Client: The target is the regulatory protein RecX from Mycobacterium: MSEHGRHQRLQDRLRHAVLWAPAVTDAALRRAVYHCQDVPEPLRGYVQKLRRYAYRVQDSDIEQLRGAGYCDDDIFEITIAAALGAGDERRHAGLSALERALR

The starting binder is this nanobody: EVQLVESGGGLVKPGGSLRLSCAASGFPLSAALTAWFRQAPGKEREFVSAIFGESLRYYVDSVKGRFTISRDNAKNSLYLQMNSLRAEDTAVYYCAALLLAVGGLPPELYWGQGTLVTVSS

Here is the predicted structure of the unmutated complex.
Amino acid sequence: MSEHGRHQRLQDRLRHAVLWAPAVTDAALRRAVYHCQDVPEPLRGYVQKLRRYAYRVQDSDIEQLRGAGYCDDDIFEITIAAALGAGDERRHAGLSALERALR
Amino acid sequence: EVQLVESGGGLVKPGGSLRLSCAASGFPLSAALTAWFRQAPGKEREFVSAIFGESLRYYVDSVKGRFTISRDNAKNSLYLQMNSLRAEDTAVYYCAALLLAVGGLPPELYWGQGTLVTVSS
């Protein structure tokens, strides 16, 4: 198995764990974050910012979530779910554009 | 071009300390969720620790209180300080980055080649 193929399988395992595995956060919440659909407040602003402008995330954004009762493990799991969802959205959009161009 | 290069592995006695480094090029580490994984002989690669932003850090239970993840943005480098090392920490340690930044790079985990840590009497 190539090194590239091995890394793809590790990423698939991470994605599956984020979407379905038991963790500190509920899996239903992580799926909502991953798809950026029905994300509850105050997470919605954070998730949208992370997906579009990750470099603008500041400690004050994290402190706002802490103040709302999220522990750091919650925030970490939400961050990973948002990041993986953003990545999958970009790959899907690129594939759709290619499919349209080939028609 | 994304590259991650680990260093700092070696042979150390139980109870000892070791500091791993990961030099990144092709992207700023501040734009990624970065992590350490490890793979012991005959086992699957497992997550160890991750860092995002300035203050968000995560550790698996087996290393909490012993390992510290950190990042130096000026050197574009990720570190893992490993204290109170045990035989079960023996593994190849890999640096990984989940790139969140814009700029056309695919949003996937990128991996280094690994650095070997051996904890033995």

Consultant: Every structure and binding effect discussed here is a computed prediction, not a measurement.

Client: Say we engineer A50E and S55W into the binder, numbering sequentially along the chain. Gain, loss, or no real change?

Consultant: A large predicted loss. In the starting CDR2, A50 rests against target F76, while S55 only grazes the surface around target D59. The variant has no reliable pose, so contacts cannot show which substitution is responsible.

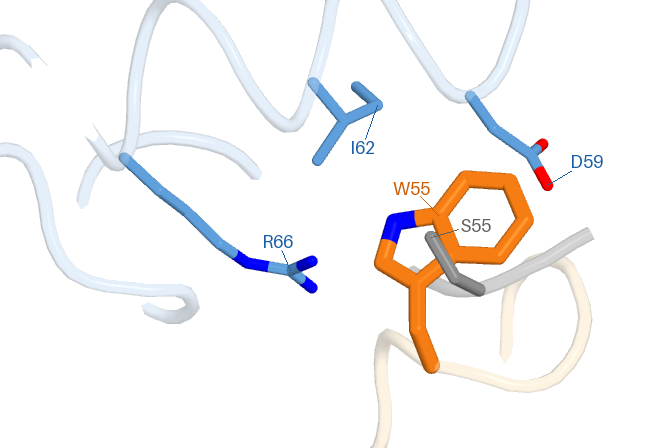
S55W beside target D59, I62 and R66, with the old side chain gray, the new one orange and target residues blue. Dashes in these pictures mark polar contacts in a single prediction; the text goes by what most predictions agree on, which may be fewer bonds.

Client: Would the F52R, S55T variant bind better or worse than the running best?

Consultant: Worse, by prediction, so the starting design stays. Binder F52 lies against target L50, V57 and T79. A charged arginine may suit that largely nonpolar patch poorly, but the variant cannot be placed with confidence, and S55T may contribute.

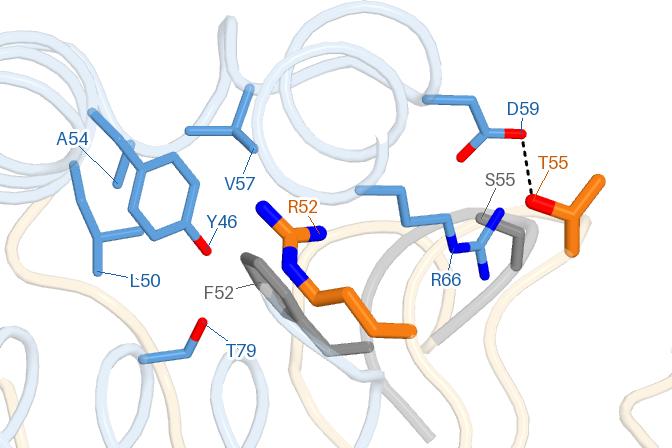
F52R and S55T, with target residues including L50, V57, D59 and T79.

Client: I'm deciding whether to order L100Y with A101G, in CDR3. How does it compare?

Consultant: Better; predicted binding improves, and this becomes the running best. Binder L100 touches target A54 and A83. Tyrosine keeps those, reaches target L50, R51 and A86, and hydrogen bonds to the L50 backbone, while its own backbone bonds to target R90. Binder position 101 goes from no steady contact to brushing R90. The ring plausibly fills the space between helices better, though this trial does not separate the substitutions.

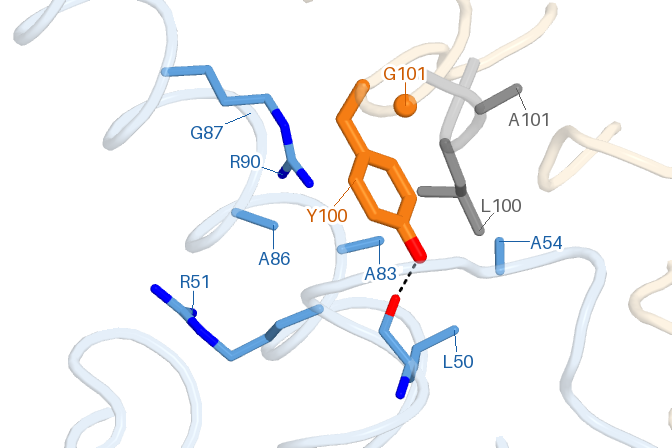
L100Y and A101G, with target L50, R51, A54, A83, A86 and R90.

Client: Say we put A50W into the binder. Gain, loss, or no real change?

Consultant: No real change is predicted, so alanine stays. Tryptophan keeps the contact with target F76 and adds target I80, but the extra nonpolar contact brings no evident benefit.

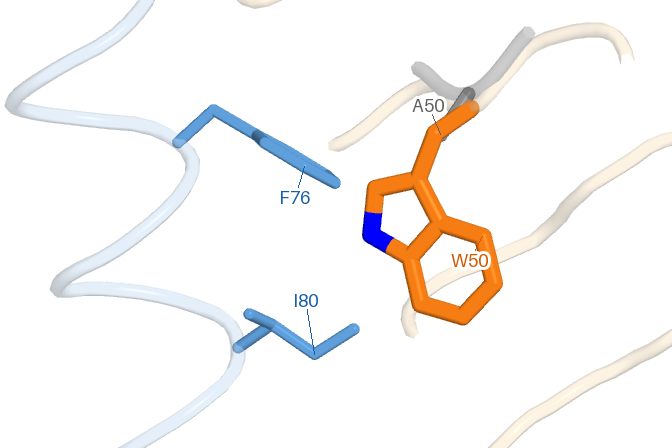
A50W beside target F76 and I80.

Client: Would L33I with F52W bind better or worse than the running best?

Consultant: Better in the model, and both carry forward. Binder W52 gives up target L50 and V57, keeps T79, and gains F76 and a hydrogen bond to Y46, which phenylalanine's ring cannot make. In CDR1, I33 retains target I80 but lets go of F76 and T79. Nearby, binder E54 gains a backbone bond with target V57, and binder L56 moves from target D72 and I75 toward D59. Either substitution, or the resettled loop, could account for the gain.

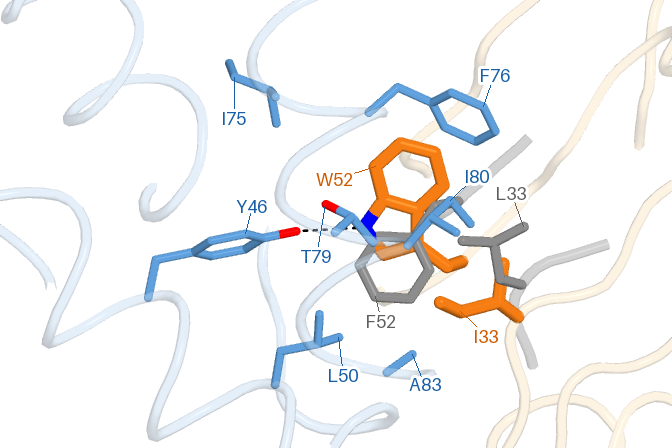
F52W and L33I, with target residues including Y46, F76, T79 and I80.

Client: I'm considering an order for E54T. Is it better or worse?

Consultant: Worse; predicted binding drops. Threonine preserves the backbone pairing with target V57, but loses glutamate's contact with target Q58 and its hydrogen bond to the D59 backbone. Those interactions seem to outweigh the cost of having glutamate near the negative charge of D59.

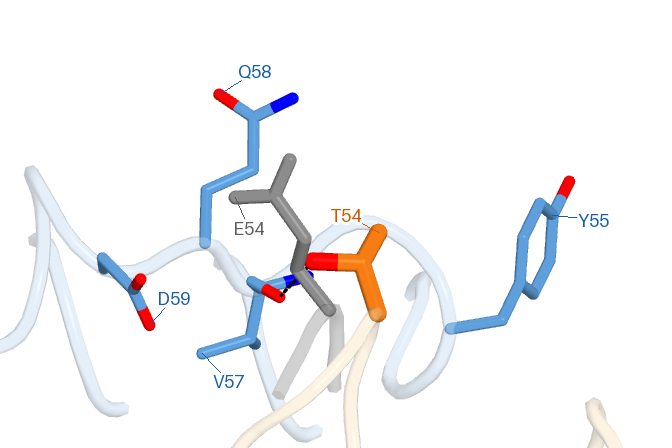
E54T beside target Y55, V57, Q58 and D59.

Client: Say we engineer in G53A and E54L. Gain, loss, or no real change?

Consultant: A predicted loss. Binder position 53 hardly meets the target as either glycine or alanine. Leucine at 54 makes a backbone hydrogen bond to target D59 but lacks the V57 pairing and Q58 contact. Binder Y58 also loses its hydrogen bond to target D73, suggesting a disturbance that spreads along CDR2.

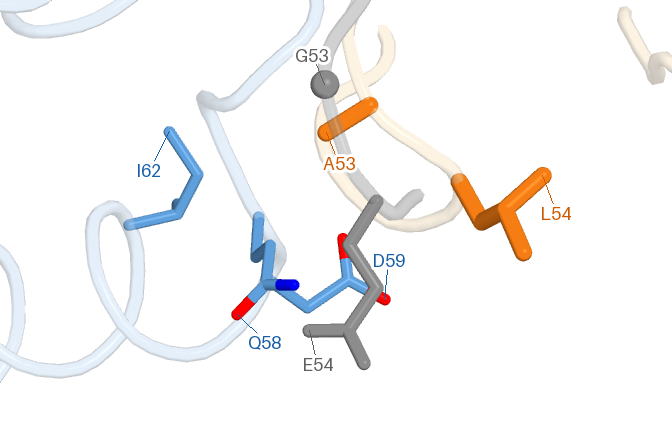
E54L and G53A near target Q58, D59 and I62, with the old binder laid onto the new pose.

Client: Would the G53I, P107N variant bind better or worse than the running best?

Consultant: Far worse, as modelled. Unlike glycine, binder I53 presses against target V57, Q58 and I62, but binder W52 loses target Y46 and F76, and binder E54 loses its V57 pairing. In CDR3, asparagine keeps target G87 and the backbone bond to R91, without proline's packing against R90 and R91. Bulk at 53 may displace its neighbours, although either substitution could be costly.

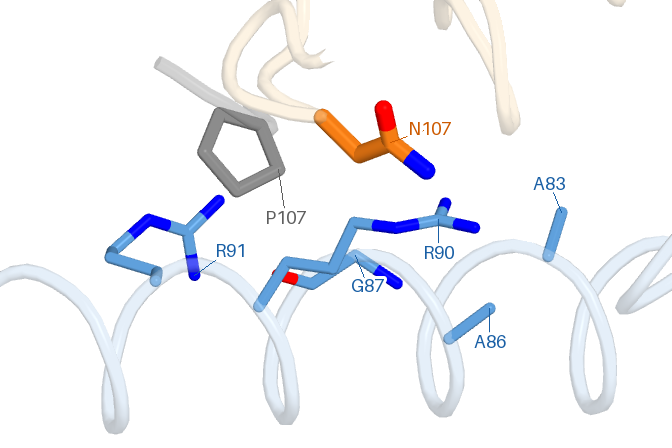
P107N beside target A83, A86, G87, R90 and R91.

Client: I'm deciding whether to order I33Y with E108N. Better or worse?

Consultant: Much worse; expected binding drops sharply. Binder I33 sits against target I80, while binder E108 only skims target Q11 and R91. Tyrosine might be too large at 33, but no dependable pose emerges to support that guess.

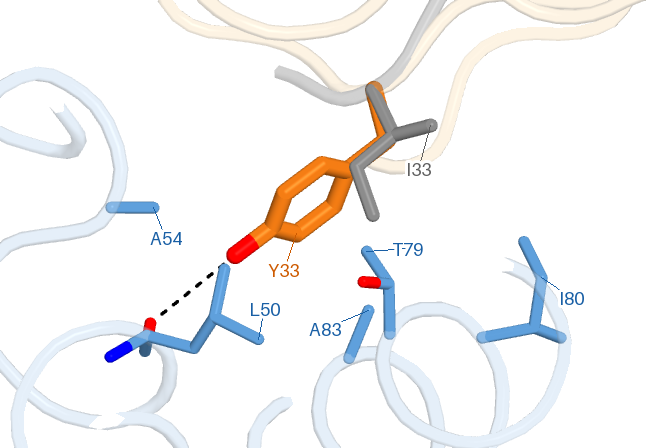
I33Y with target L50, A54, T79, I80 and A83.

Client: Say we introduce A50M alone. Gain, loss, or no real change?

Consultant: A large computed loss. Methionine reaches target I80 as well as F76, while binder I33 loses I80 and binder W52 loses F76. It may compete with its neighbours for the same surface. Size alone is not the explanation, since tryptophan is tolerated here in the earlier trial, where those neighbours are L33 and F52.

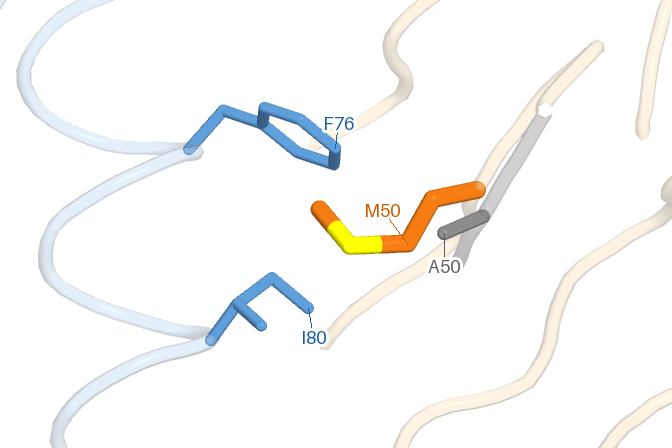
A50M beside target F76 and I80.

Client: Would W52N with E54S bind better or worse than the running best?

Consultant: Far worse, the prediction says. Binder N52 scarcely reaches target F76 and loses Y46 and T79. Binder S54 hydrogen bonds to target D59 but gives up V57 and Q58. The pose shifts, and a new salt bridge from binder K64 to target D73 does not compensate. Small polar side chains probably leave too much of this surface uncovered.

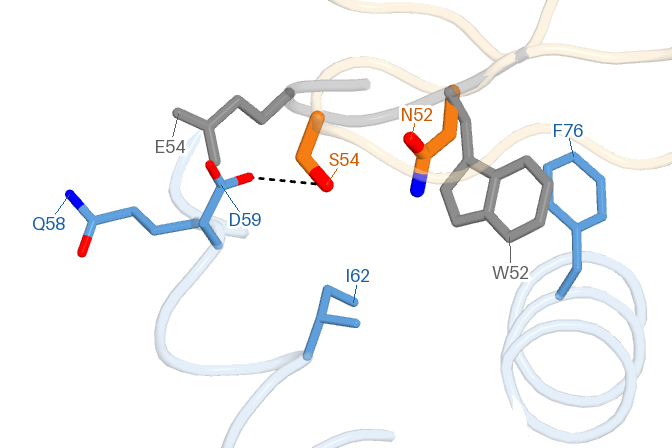
E54S and W52N near target Q58, D59, I62 and F76, with the old binder laid onto the new pose.

Client: I'm weighing an order for Y58H with Y100G. How does it compare?

Consultant: Much worse; predicted binding falls steeply. Histidine at binder 58 still touches target D73 and F76, but loses D72 and the hydrogen bond to D73. Glycine at binder 100 offers only backbone bonds to target G87 and R90, with none of the ring's packing. Vacating that space is a likely cost, though both tyrosines go at once.

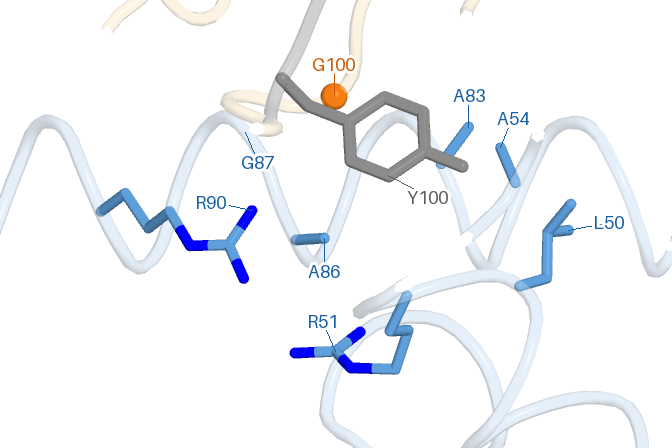
Y100G with target residues including L50, R51, A54, A83, G87 and R90.

Client: Say we engineer in L56N and Y100L. Gain, loss, or no real change?

Consultant: A loss, as computed. Binder L56 lies against target V57, D59 and I62, whereas polar asparagine keeps only I62. Leucine at binder 100 retains target A83 and the backbone bond to R90, but loses tyrosine's wider packing and its bond to L50. Thinner contact at both sites may contribute.

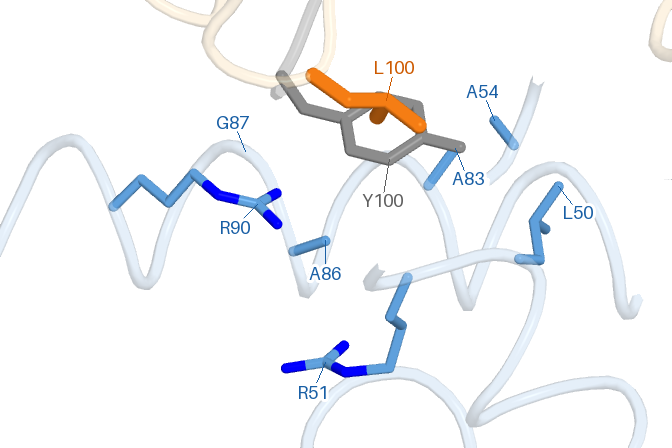
Y100L with target residues including L50, A54, A83 and R90.

Client: Would the L98Y, Y100V variant bind better or worse than the running best?

Consultant: Worse, by prediction. Tyrosine at binder 98 touches target A83 and L84 just as leucine does, while the short valine at 100 reaches only A83. Binder W52 also loses target F76, and binder E54 its V57 pairing. A ring at 98 apparently cannot stand in for one at 100.

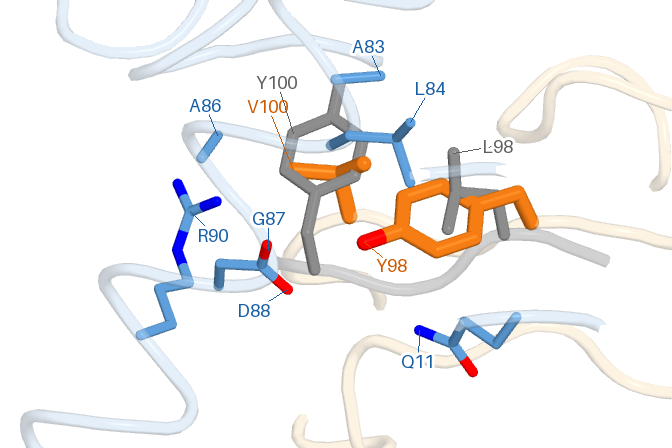
Y100V and L98Y, with target residues including A83, L84, A86 and R90.

Client: I'm deciding whether to order L56I. Is it better or worse?

Consultant: Better; predicted binding improves, and this becomes the running best. Isoleucine keeps target V57 and I62 and no longer leans on D59, while binder I33 picks up target T79. Branching closer to the backbone may fit these nonpolar residues better, but the contacts change too little to explain the gain clearly.

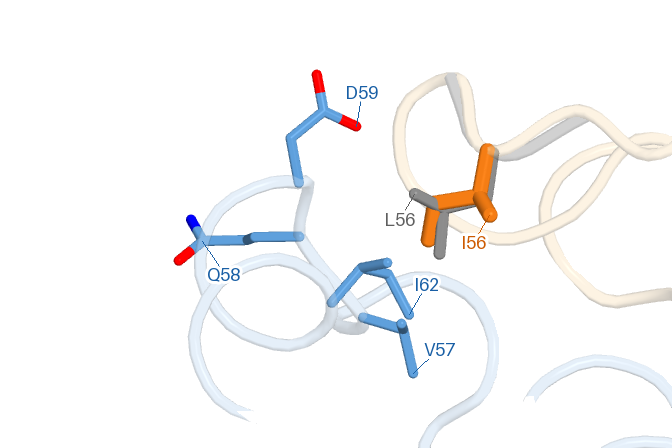
L56I beside target V57, Q58, D59 and I62.

Client: Say we make Y58R and Y100L together. Gain, loss, or no real change?

Consultant: A large predicted loss. Binder R58 forms a salt bridge with target D73 and keeps F76, but loses D72. Binder L100 touches target L50, A54 and A83, without tyrosine's hydrogen bond or its reach to R51 and A86. The pose shifts, separating binder F47 from target F76 and breaking binder E54's bonds to target V57 and D59. The new charge pair seems insufficient to offset all that.

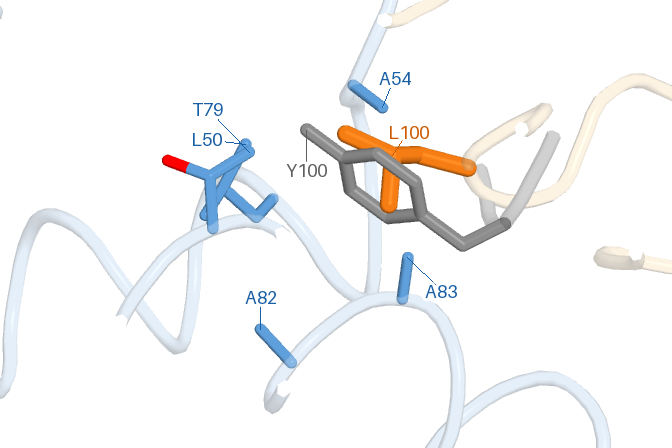
Y100L near target L50, A54, T79, A82 and A83, with the old binder laid onto the new pose.

Client: Which design is best overall?

Consultant: The one carrying L33I, F52W, L56I, Y100 in place of leucine, and A101G. It has a confidently modelled interface and is predicted to bind far better than the start: EVQLVESGGGLVKPGGSLRLSCAASGFPLSAAITAWFRQAPGKEREFVSAIWGESIRYYVDSVKGRFTISRDNAKNSLYLQMNSLRAEDTAVYYCAALLYGVGGLPPELYWGQGTLVTVSS

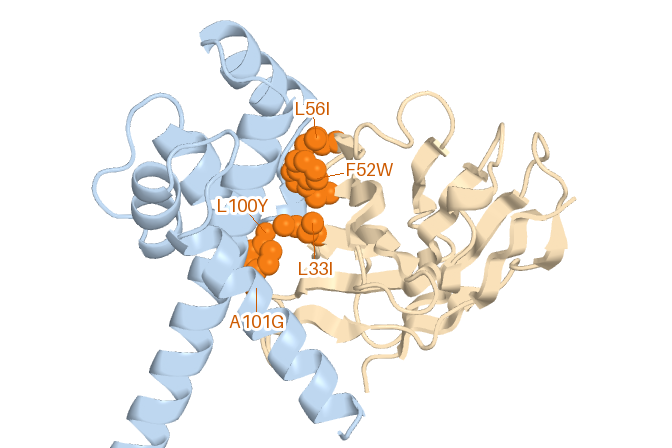
The whole final complex, with the target pale blue, the binder pale orange and side chains that differ from the start as orange spheres.

Client: So what does this target want from a binder?

Consultant: The predictions favor aromatic side chains that both pack and hydrogen bond: binder W52 at target Y46, F76 and T79; binder Y58 at target D73 and F76; and binder Y100 between target L50 and A83. That evidence comes from paired substitutions. Single substitutions support glutamate over threonine at binder 54, despite the nearby target D59, and isoleucine over leucine at 56, against target V57 and I62.

Around these, the favored binder has a compact nonpolar I33 on target T79 and I80, small residues at 50 and 53, and P107 against target G87 and R91. Its framework adds F47 on target F76, W111 on target H7 and L10, and a salt bridge from E44 to target R13, though no trial varies those.

The predictions argue against shrinking the aromatic residues, putting charged or small polar groups on the nonpolar patches, and adding bulk that gains contacts at its neighbours' expense.